# Side-chain replacements in a minibinder against isoaspartyl peptidase

A valine on a β-strand of the target offers a binder both a backbone to hydrogen-bond with and a branched, nonpolar side chain to cover. The target is isoaspartyl peptidase from Eubacteriales, and the design is a 94-residue minibinder. Nothing here comes from experiment: the structures and the effects on binding are all computed predictions.

Target sequence: MGTAYIVRKRARFVSINGPVNLRYGTPVDAVDGFLVHNGRPLCAVTSESAHRYFARNDDGNGKARGALIGAITAKLERKDAGHQMRWDLLWSDPEAQKLRHPDHADFWLWGHAFFEADMADLEHVAGLIGARR

Starting binder: SLEVDEEDKKTLSTLDIFLDKGKVFVNVEIPEAIILVEIRAPKLKLTEEHLEEMRRIILEVVREYREKGLTPEEVQREFHRRLEEYIKRVEAES

Here is the predicted structure of the unmutated complex.
Amino acid sequence: MGTAYIVRKRARFVSINGPVNLRYGTPVDAVDGFLVHNGRPLCAVTSESAHRYFARNDDGNGKARGALIGAITAKLERKDAGHQMRWDLLWSDPEAQKLRHPDHADFWLWGHAFFEADMADLEHVAGLIGARR
Amino acid sequence: SLEVDEEDKKTLSTLDIFLDKGKVFVNVEIPEAIILVEIRAPKLKLTEEHLEEMRRIILEVVREYREKGLTPEEVQREFHRRLEEYIKRVEAES
């Protein structure tokens, strides 16, 4: 039985059967490594789309987890004077470095790290870069 | 040839191609939507060569989308048509 997920960012999917809008908070199941909605596989759990639009819903925490991931991502993507410093903080912080996958040094994707992280690690990163306030 | 610019790299980073129960699934993001394609391919075994050609097809359609302003539904239909044509050709040759 797969861990339940939720939509953390509004997602519009277009298939041969027309558009499907998945609203924030919509529950999504995992079956055989794929996120599934109404019997339709949407993407692999390991995919970029999974990291971008969904969050794990461990014991009902998906909205809180998704909000943290969204805040972190928005702050890191902001193109202002602090942009490089926030990335430098992330790359130099020992606790944030624990989230990196050791075998993906040149293609490390922080999206994967945030998707897999527990709440305490997400809160640490958010505080580090000033994302929550 | 497949010369990829920064927008192409973003498209490829959202691209997911996989087999499940005799179907090829392709998921890719454009600004307006995530495009879902499923194509019956009961005999297909995906190789790196197949994946590379599918990536090329996908980039060609997304570039047309950018140039001509295709709707998400038009993008979906064009992905389906071109990918299905390729997959049927590959299955016929195996």

That valine is target V14. Binder strand 3 pairs with its strand through the backbones of I34 and L36, while helix 3 places Q76 against it and E73 in a salt bridge with target R12. Along binder strand 2, F25 rests on target P41, N27 hydrogen-bonds to the backbone of target L42, and E29 reaches target R52 and Y53. Strand 1 passes target F34 and S47.

Each mutant is compared with the parent sequence, the best design up to that point. Replacements are always in the binder.

## I35->K

With I35->K, the modelled interaction gets much weaker. The strand 3 isoleucine lies against target V14, whereas the lysine mutant cannot be placed reliably on the target. A charge beside a nonpolar side chain is a plausible cause, though there are no new contacts to confirm it.

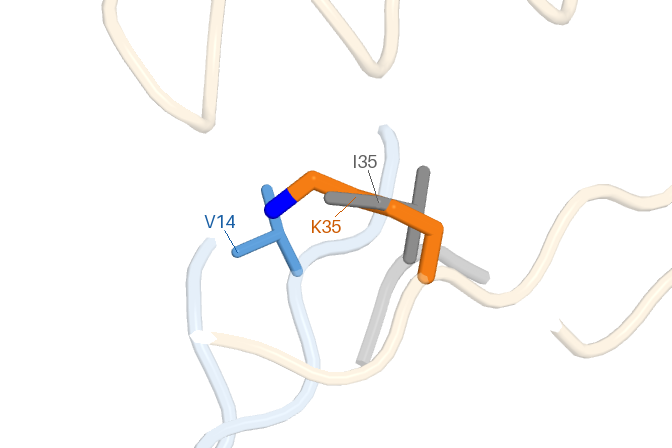
I35->K beside target V14, with the old side chain in gray, the new one in orange and the target in blue. Dashes in these pictures mark polar contacts in a single prediction; the description keeps to bonds found in a majority of the models.

## Q76->A

Q76->A makes the modelled interaction stronger and becomes the parent sequence. Alanine on helix 3 touches target V14 and S15 just as glutamine does. Binder A33, P72 and E73 now meet V14 too, although binder L36 leaves S15. The shorter side chain probably lets the helix settle closer around the valine.

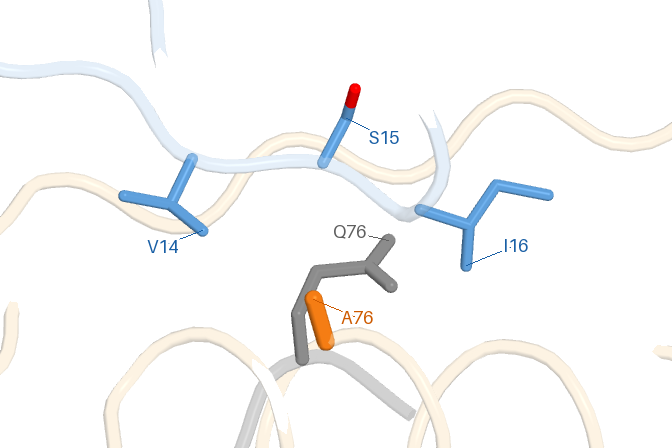
Q76->A with target V14, S15 and I16.

## S13->E

After S13->E, the modelled interaction is about the same. The strand 1 serine only grazes target E48, while glutamate lies against target W108 and hydrogen-bonds to it. The cost of taking a carboxylate partly out of water may offset that bond. The parent sequence keeps serine.

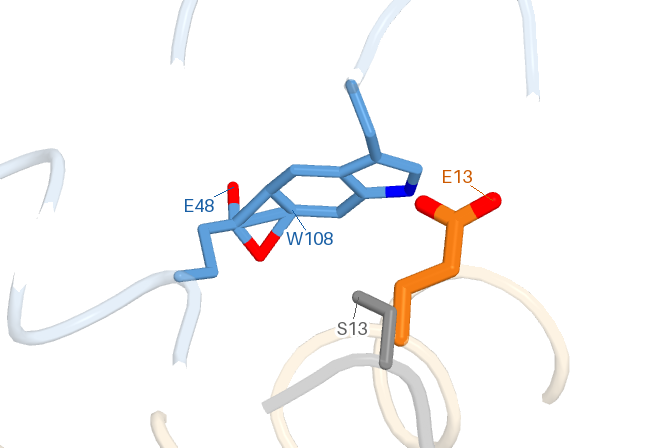
S13->E with target E48 and W108.

## R77->L

R77->L leaves the modelled interaction essentially unchanged and is not retained. Arginine and leucine alike make only marginal contact with target I16, so this helix 3 position seems too peripheral for a nonpolar side chain to help.

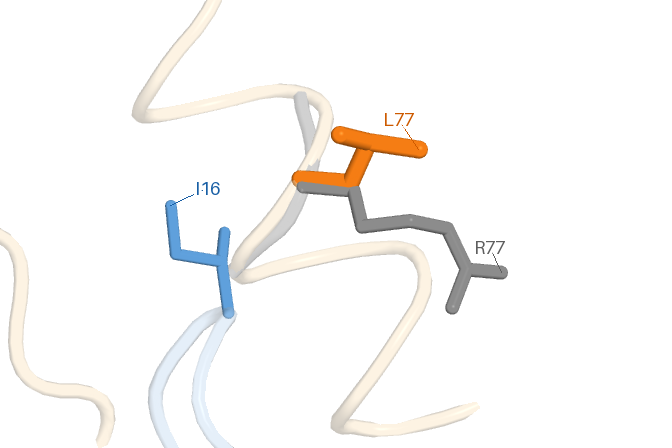
R77->L near target I16.

## T14->S/F18->G/A33->G

The modelled interaction gets stronger with T14->S/F18->G/A33->G, and all three replacements carry forward. On strand 1, serine skims target E48 as threonine does, and G18 gives up the phenylalanine's contact with target F34. On strand 3, alanine rests on target R12 and V14, while glycine scarcely reaches R12.

Elsewhere, binder D16 settles against target S47 and binder L36 returns to target S15. Removing bulk may let the sheet seat better, but the local losses do not explain the gain, and no single replacement can be credited.

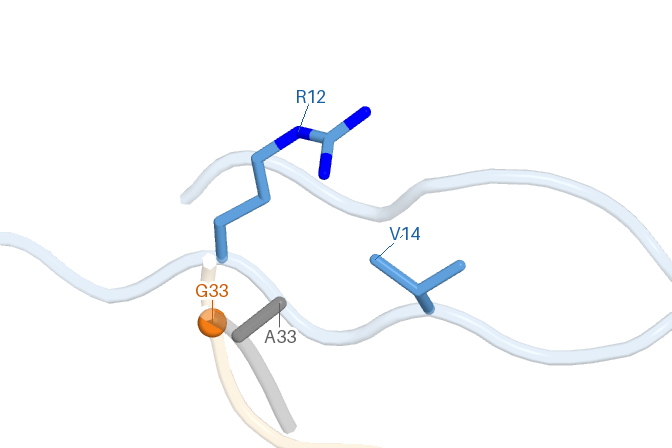
A33->G with target R12 and V14.

## S13->T/F25->T/I34->Y

S13->T/F25->T/I34->Y gives a far weaker modelled interaction, with no dependable bound arrangement. In the parent sequence, S13 touches target W108, F25 covers target F34 and P41, and I34 fits against target F13 and Y53 while its backbone pairs with R12 and V14. Threonine at 25 would cover less nonpolar surface, and tyrosine at 34 might crowd the paired strands, but their effects cannot be separated.

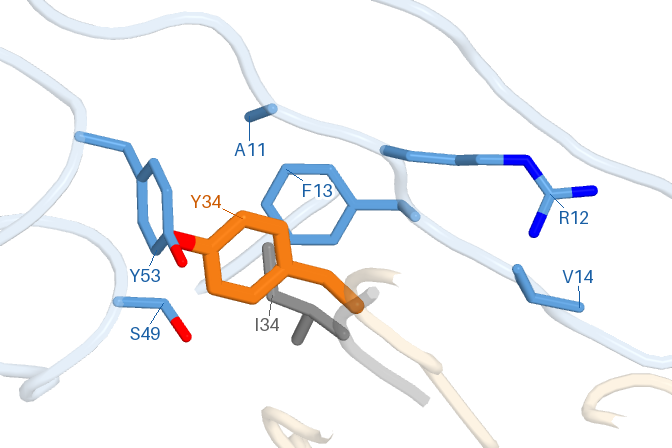
I34->Y, laid onto the parent's pose, with target R12, F13, V14, S49 and Y53.

## D16->N/I34->L/L36->M

Combining D16->N/I34->L/L36->M weakens the modelled interaction greatly, and no convincing complex emerges. Beforehand, binder D16 touches target S47, I34 sits against target F13 and Y53, and L36 meets target S15 and L42. The replacements look conservative, yet they remove a charge and reshape the residues that pair with the target strand. Leucine lacks isoleucine's strand-favoring β-branch, which could contribute, though the cause is not isolated.

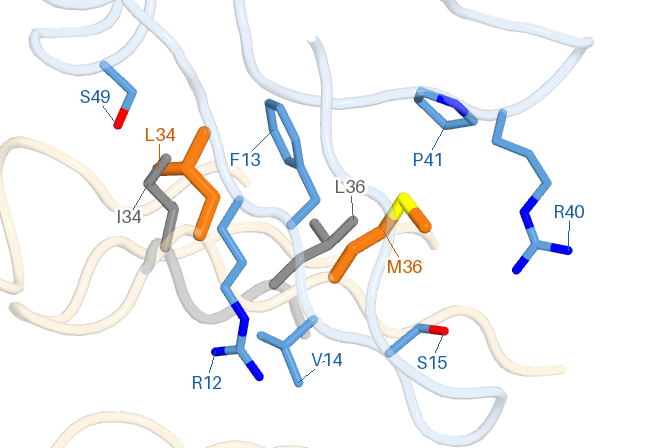
I34->L/L36->M with target R12, F13, V14, S15 and P41.

## L36->V

L36->V strengthens the modelled interaction and enters the parent sequence. Valine keeps the backbone pairing with target V14, but its side chain lies on target F13 instead of S15 and L42. Binder F25 now reaches L42, binder S14 meets target E48, and binder D16 hydrogen-bonds to the E48 backbone, while binder D20 leaves target F34. A compact, β-branched residue suits a strand and may give the neighboring strands room to approach.

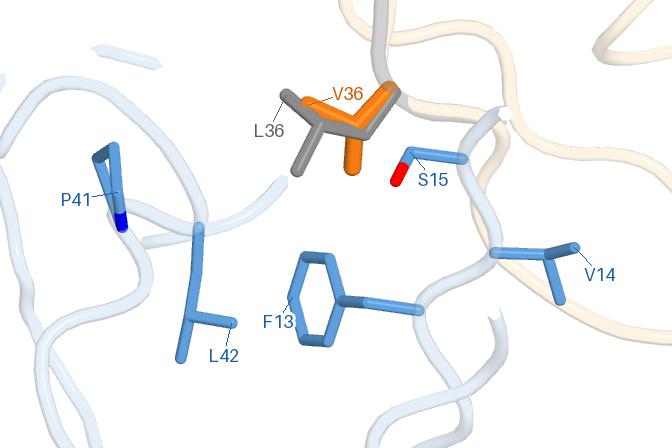
L36->V among target F13, V14, S15, P41 and L42.

## F25->V

The modelled interaction becomes much weaker with F25->V. The ring on strand 2 spans target F34, P41, L42 and C43, whereas valine reaches only F34 and P41. Binder V36 picks up L42, but the S14 contact and D16 hydrogen bond with target E48 disappear, and binder D20 comes close to the similarly charged target D32. Valine appears too small for this patch, and the sheet may shift in response.

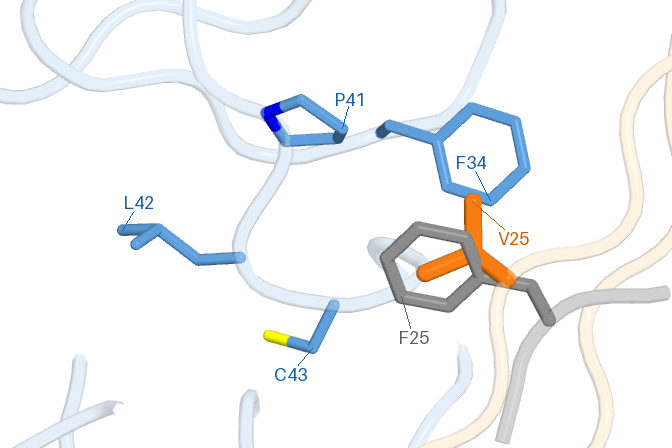
F25->V against target F34, P41, L42 and C43.

## N27->T

For N27->T, the modelled interaction is far weaker. Both side chains touch target C43 from strand 2, but only asparagine hydrogen-bonds to the backbone of target L42. Threonine's hydroxyl probably cannot reach as far as the amide. Strand 1 also loses contacts with target E48, and gains elsewhere, including a backbone hydrogen bond from binder E32 to target R12, do not compensate.

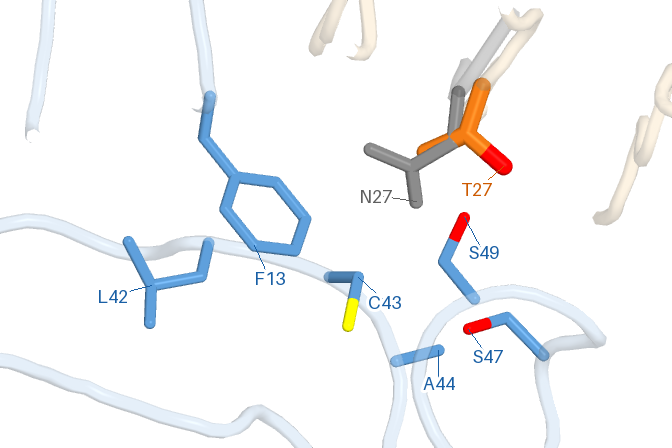
N27->T with target F13, L42, C43 and A44.

## V4->L/S14->T/V36->Y

V4->L/S14->T/V36->Y sharply weakens the modelled interaction. Loop position 4 has no lasting contact in either form, and threonine at 14 only brushes target E48, where serine rests against it. Tyrosine at 36 preserves the pairing with target V14 but trades F13 for target F34, P41 and L42, while binder F25 loses P41 and L42. The two rings seem to compete for one patch, although tyrosine is not tested alone.

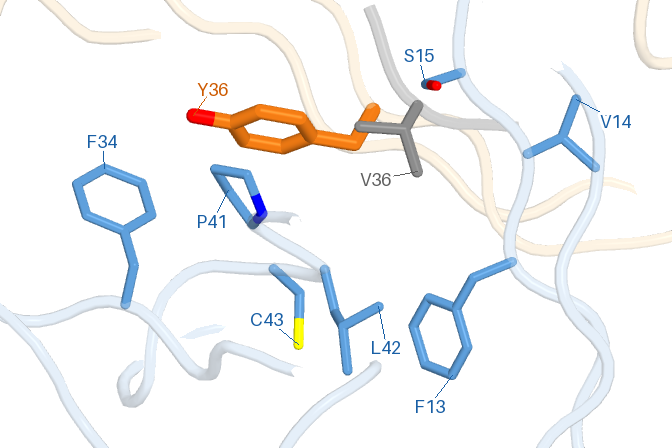
V36->Y with target F13, V14, F34, P41 and L42.

## A76->Y

With A76->Y, the modelled interaction weakens markedly. Alanine fits against target V14 and S15, while the tyrosine mutant has no trustworthy docked position. Together with the earlier gain from shortening glutamine, this suggests that helix 3 has little room for bulk where it crosses the target strand.

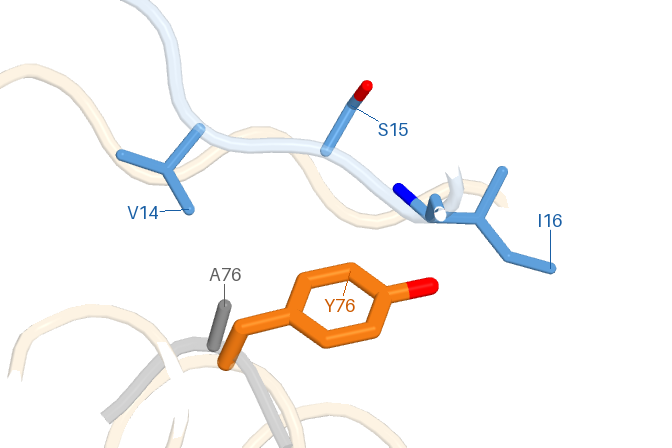
A76->Y beside target V14, S15 and I16.

## N27->T/E29->Q/H80->S

A much weaker modelled interaction follows N27->T/E29->Q/H80->S, and the binder's placement becomes uncertain. In the parent sequence, N27 bonds to the backbone of target L42, E29 forms a salt bridge with target R52 and a hydrogen bond with Y53, and H80 on helix 3 leans on target I16. Glutamine cannot supply the charge and serine has little reach. However, N27->T is already very costly alone, so the effects of the other replacements remain unknown.

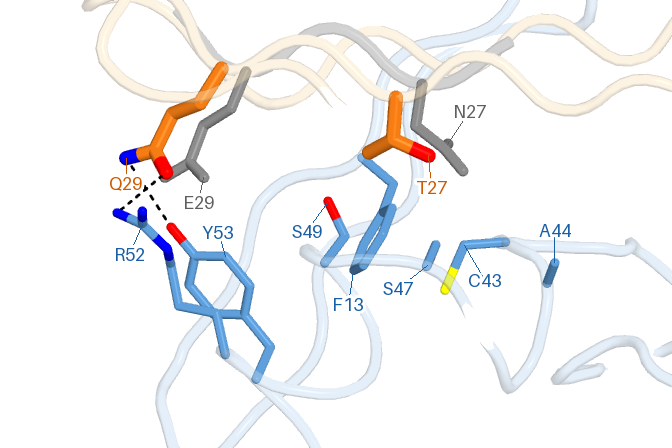
N27->T/E29->Q with target C43, S49, R52 and Y53.

## D16->N

On its own, D16->N makes the modelled interaction much weaker. The strand 1 aspartate touches target S47 and E48 and hydrogen-bonds to the E48 backbone, while asparagine keeps only S47. Removing a negative charge near a glutamate might look helpful, but E48 lies at the start of a helix, where free backbone NH groups favor a carboxylate. That attraction probably outweighs the repulsion between side chains.

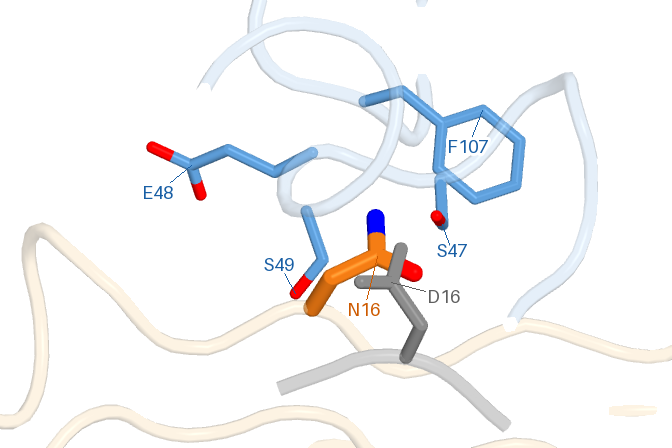
D16->N with target S47, E48, S49 and F107.

## E29->Y/I34->D/A76->M

The modelled interaction gets far weaker with E29->Y/I34->D/A76->M. Tyrosine at 29 lies against target R52 without glutamate's salt bridge or its hydrogen bond to target Y53. Aspartate at 34 keeps the strand pairing and the contacts with target F13 and Y53, adding a salt bridge to R52 and hydrogen bonds to target S49 and Y53. Methionine at 76 extends past target V14 and S15 to I16.

These added contacts do not account for the result. Burying a charge beside aromatic rings may cost more than its bonds repay, and methionine may hold helix 3 away.

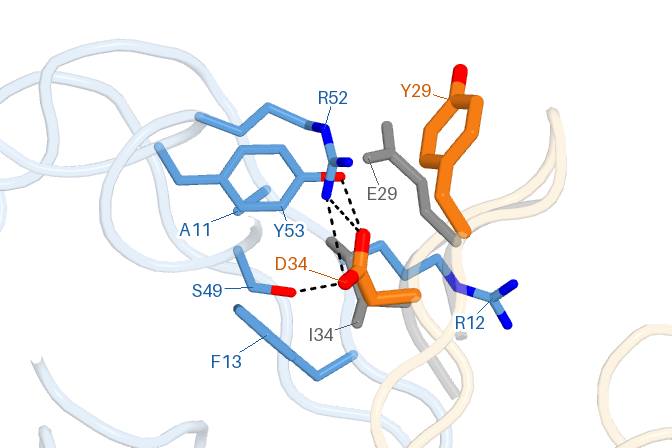
E29->Y/I34->D with target R12, F13, S49, R52 and Y53.

## I35->F/E73->R/H80->F

I35->F/E73->R/H80->F leaves the modelled interaction much weaker, with no credible binding mode. In the parent sequence, I35 now only skims target V14, E73 pairs with target R12, and H80 touches target I16. Arginine at 73 would turn an attraction into a repulsion, which is a likely contributor, though either phenylalanine could also interfere.

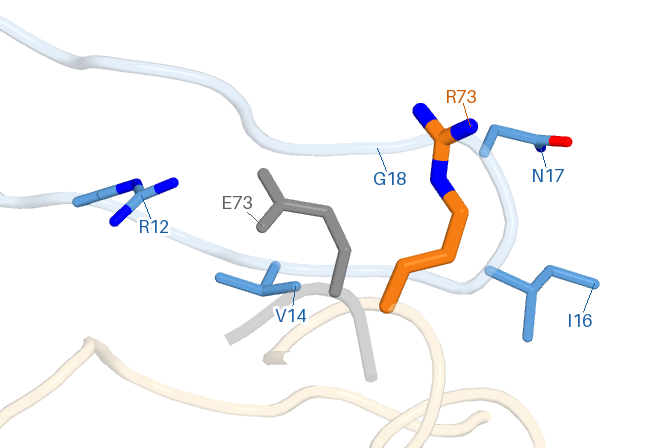
E73->R with target R12, V14 and I16.

## E32->R

E32->R makes no appreciable difference to the modelled interaction and is not carried forward. Either loop residue makes only glancing contact with target R12, and binder E73 picks up a contact with target V14. The side chain presumably faces solvent enough to tolerate a reversed charge.

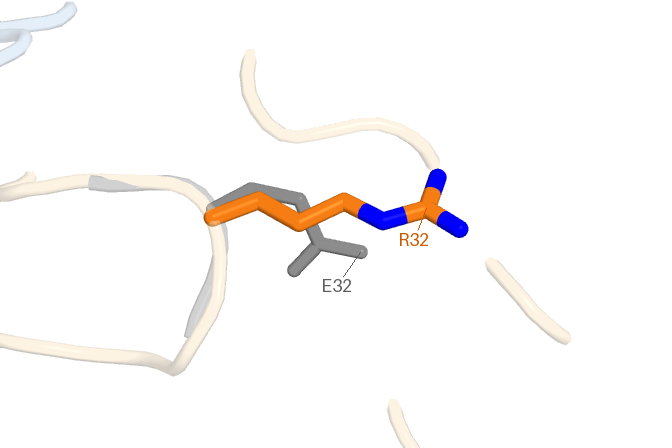
E32->R, with no target residue near enough to be drawn.

## F25->L

With F25->L, the modelled interaction gets weaker, so phenylalanine stays. Leucine holds target F34, P41 and C43 but misses L42. As with valine, strand 1 loses contacts with target E48 and binder D20 approaches target D32. The penalty is smaller than valine's, consistent with leucine covering more of the patch.

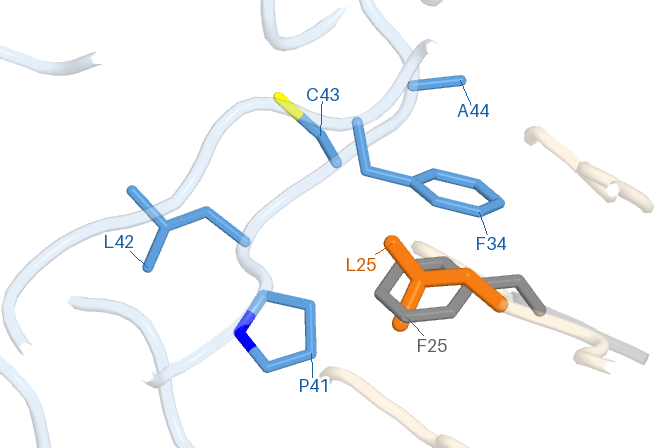
F25->L with target F34, P41, L42, C43 and A44.

## The design with T14->S/F18->G/A33->G/L36->V/Q76->A

The best design overall carries these five replacements. Its modelled interaction is much stronger than that of the starting binder, and its interface is predicted with confidence.

Final binder: SLEVDEEDKKTLSSLDIGLDKGKVFVNVEIPEGIIVVEIRAPKLKLTEEHLEEMRRIILEVVREYREKGLTPEEVAREFHRRLEEYIKRVEAES

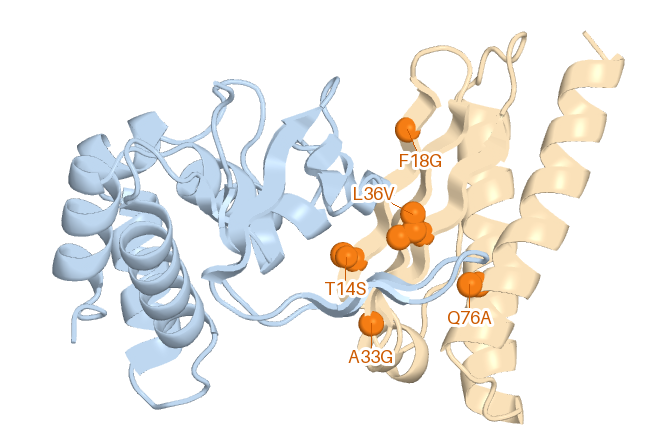
The final complex, with the target in pale blue, the binder in pale orange and the side chains that differ from the start as orange spheres.

## What this target wants from a binder

The predictions favor a binder strand paired with the backbone of target R12 and V14, with isoleucine at 34 and valine at 36 against target F13. They favor a small residue at binder 76, where alanine sits over target V14 and S15, and phenylalanine at 25 to span target F34, P41, L42 and C43. The best-supported polar contacts go to the target backbone, from binder D16 to E48 and from binder N27 to L42. Salt bridges from binder E29 to target R52 and from binder E73 to target R12 also persist, although those positions, like 34 and 80, are changed only in combination.

The models disfavor lysine at binder 35, bulk at 76, smaller side chains at 25, threonine at 27 and a neutral amide at 16. Mutants with larger residues at 36 or substitutes for I34 also fare poorly, with the blame less certain. The single replacements at binder 13, 32 and 77 change little. Across this site, a close fit appears to matter more to predicted binding than simply adding contacts.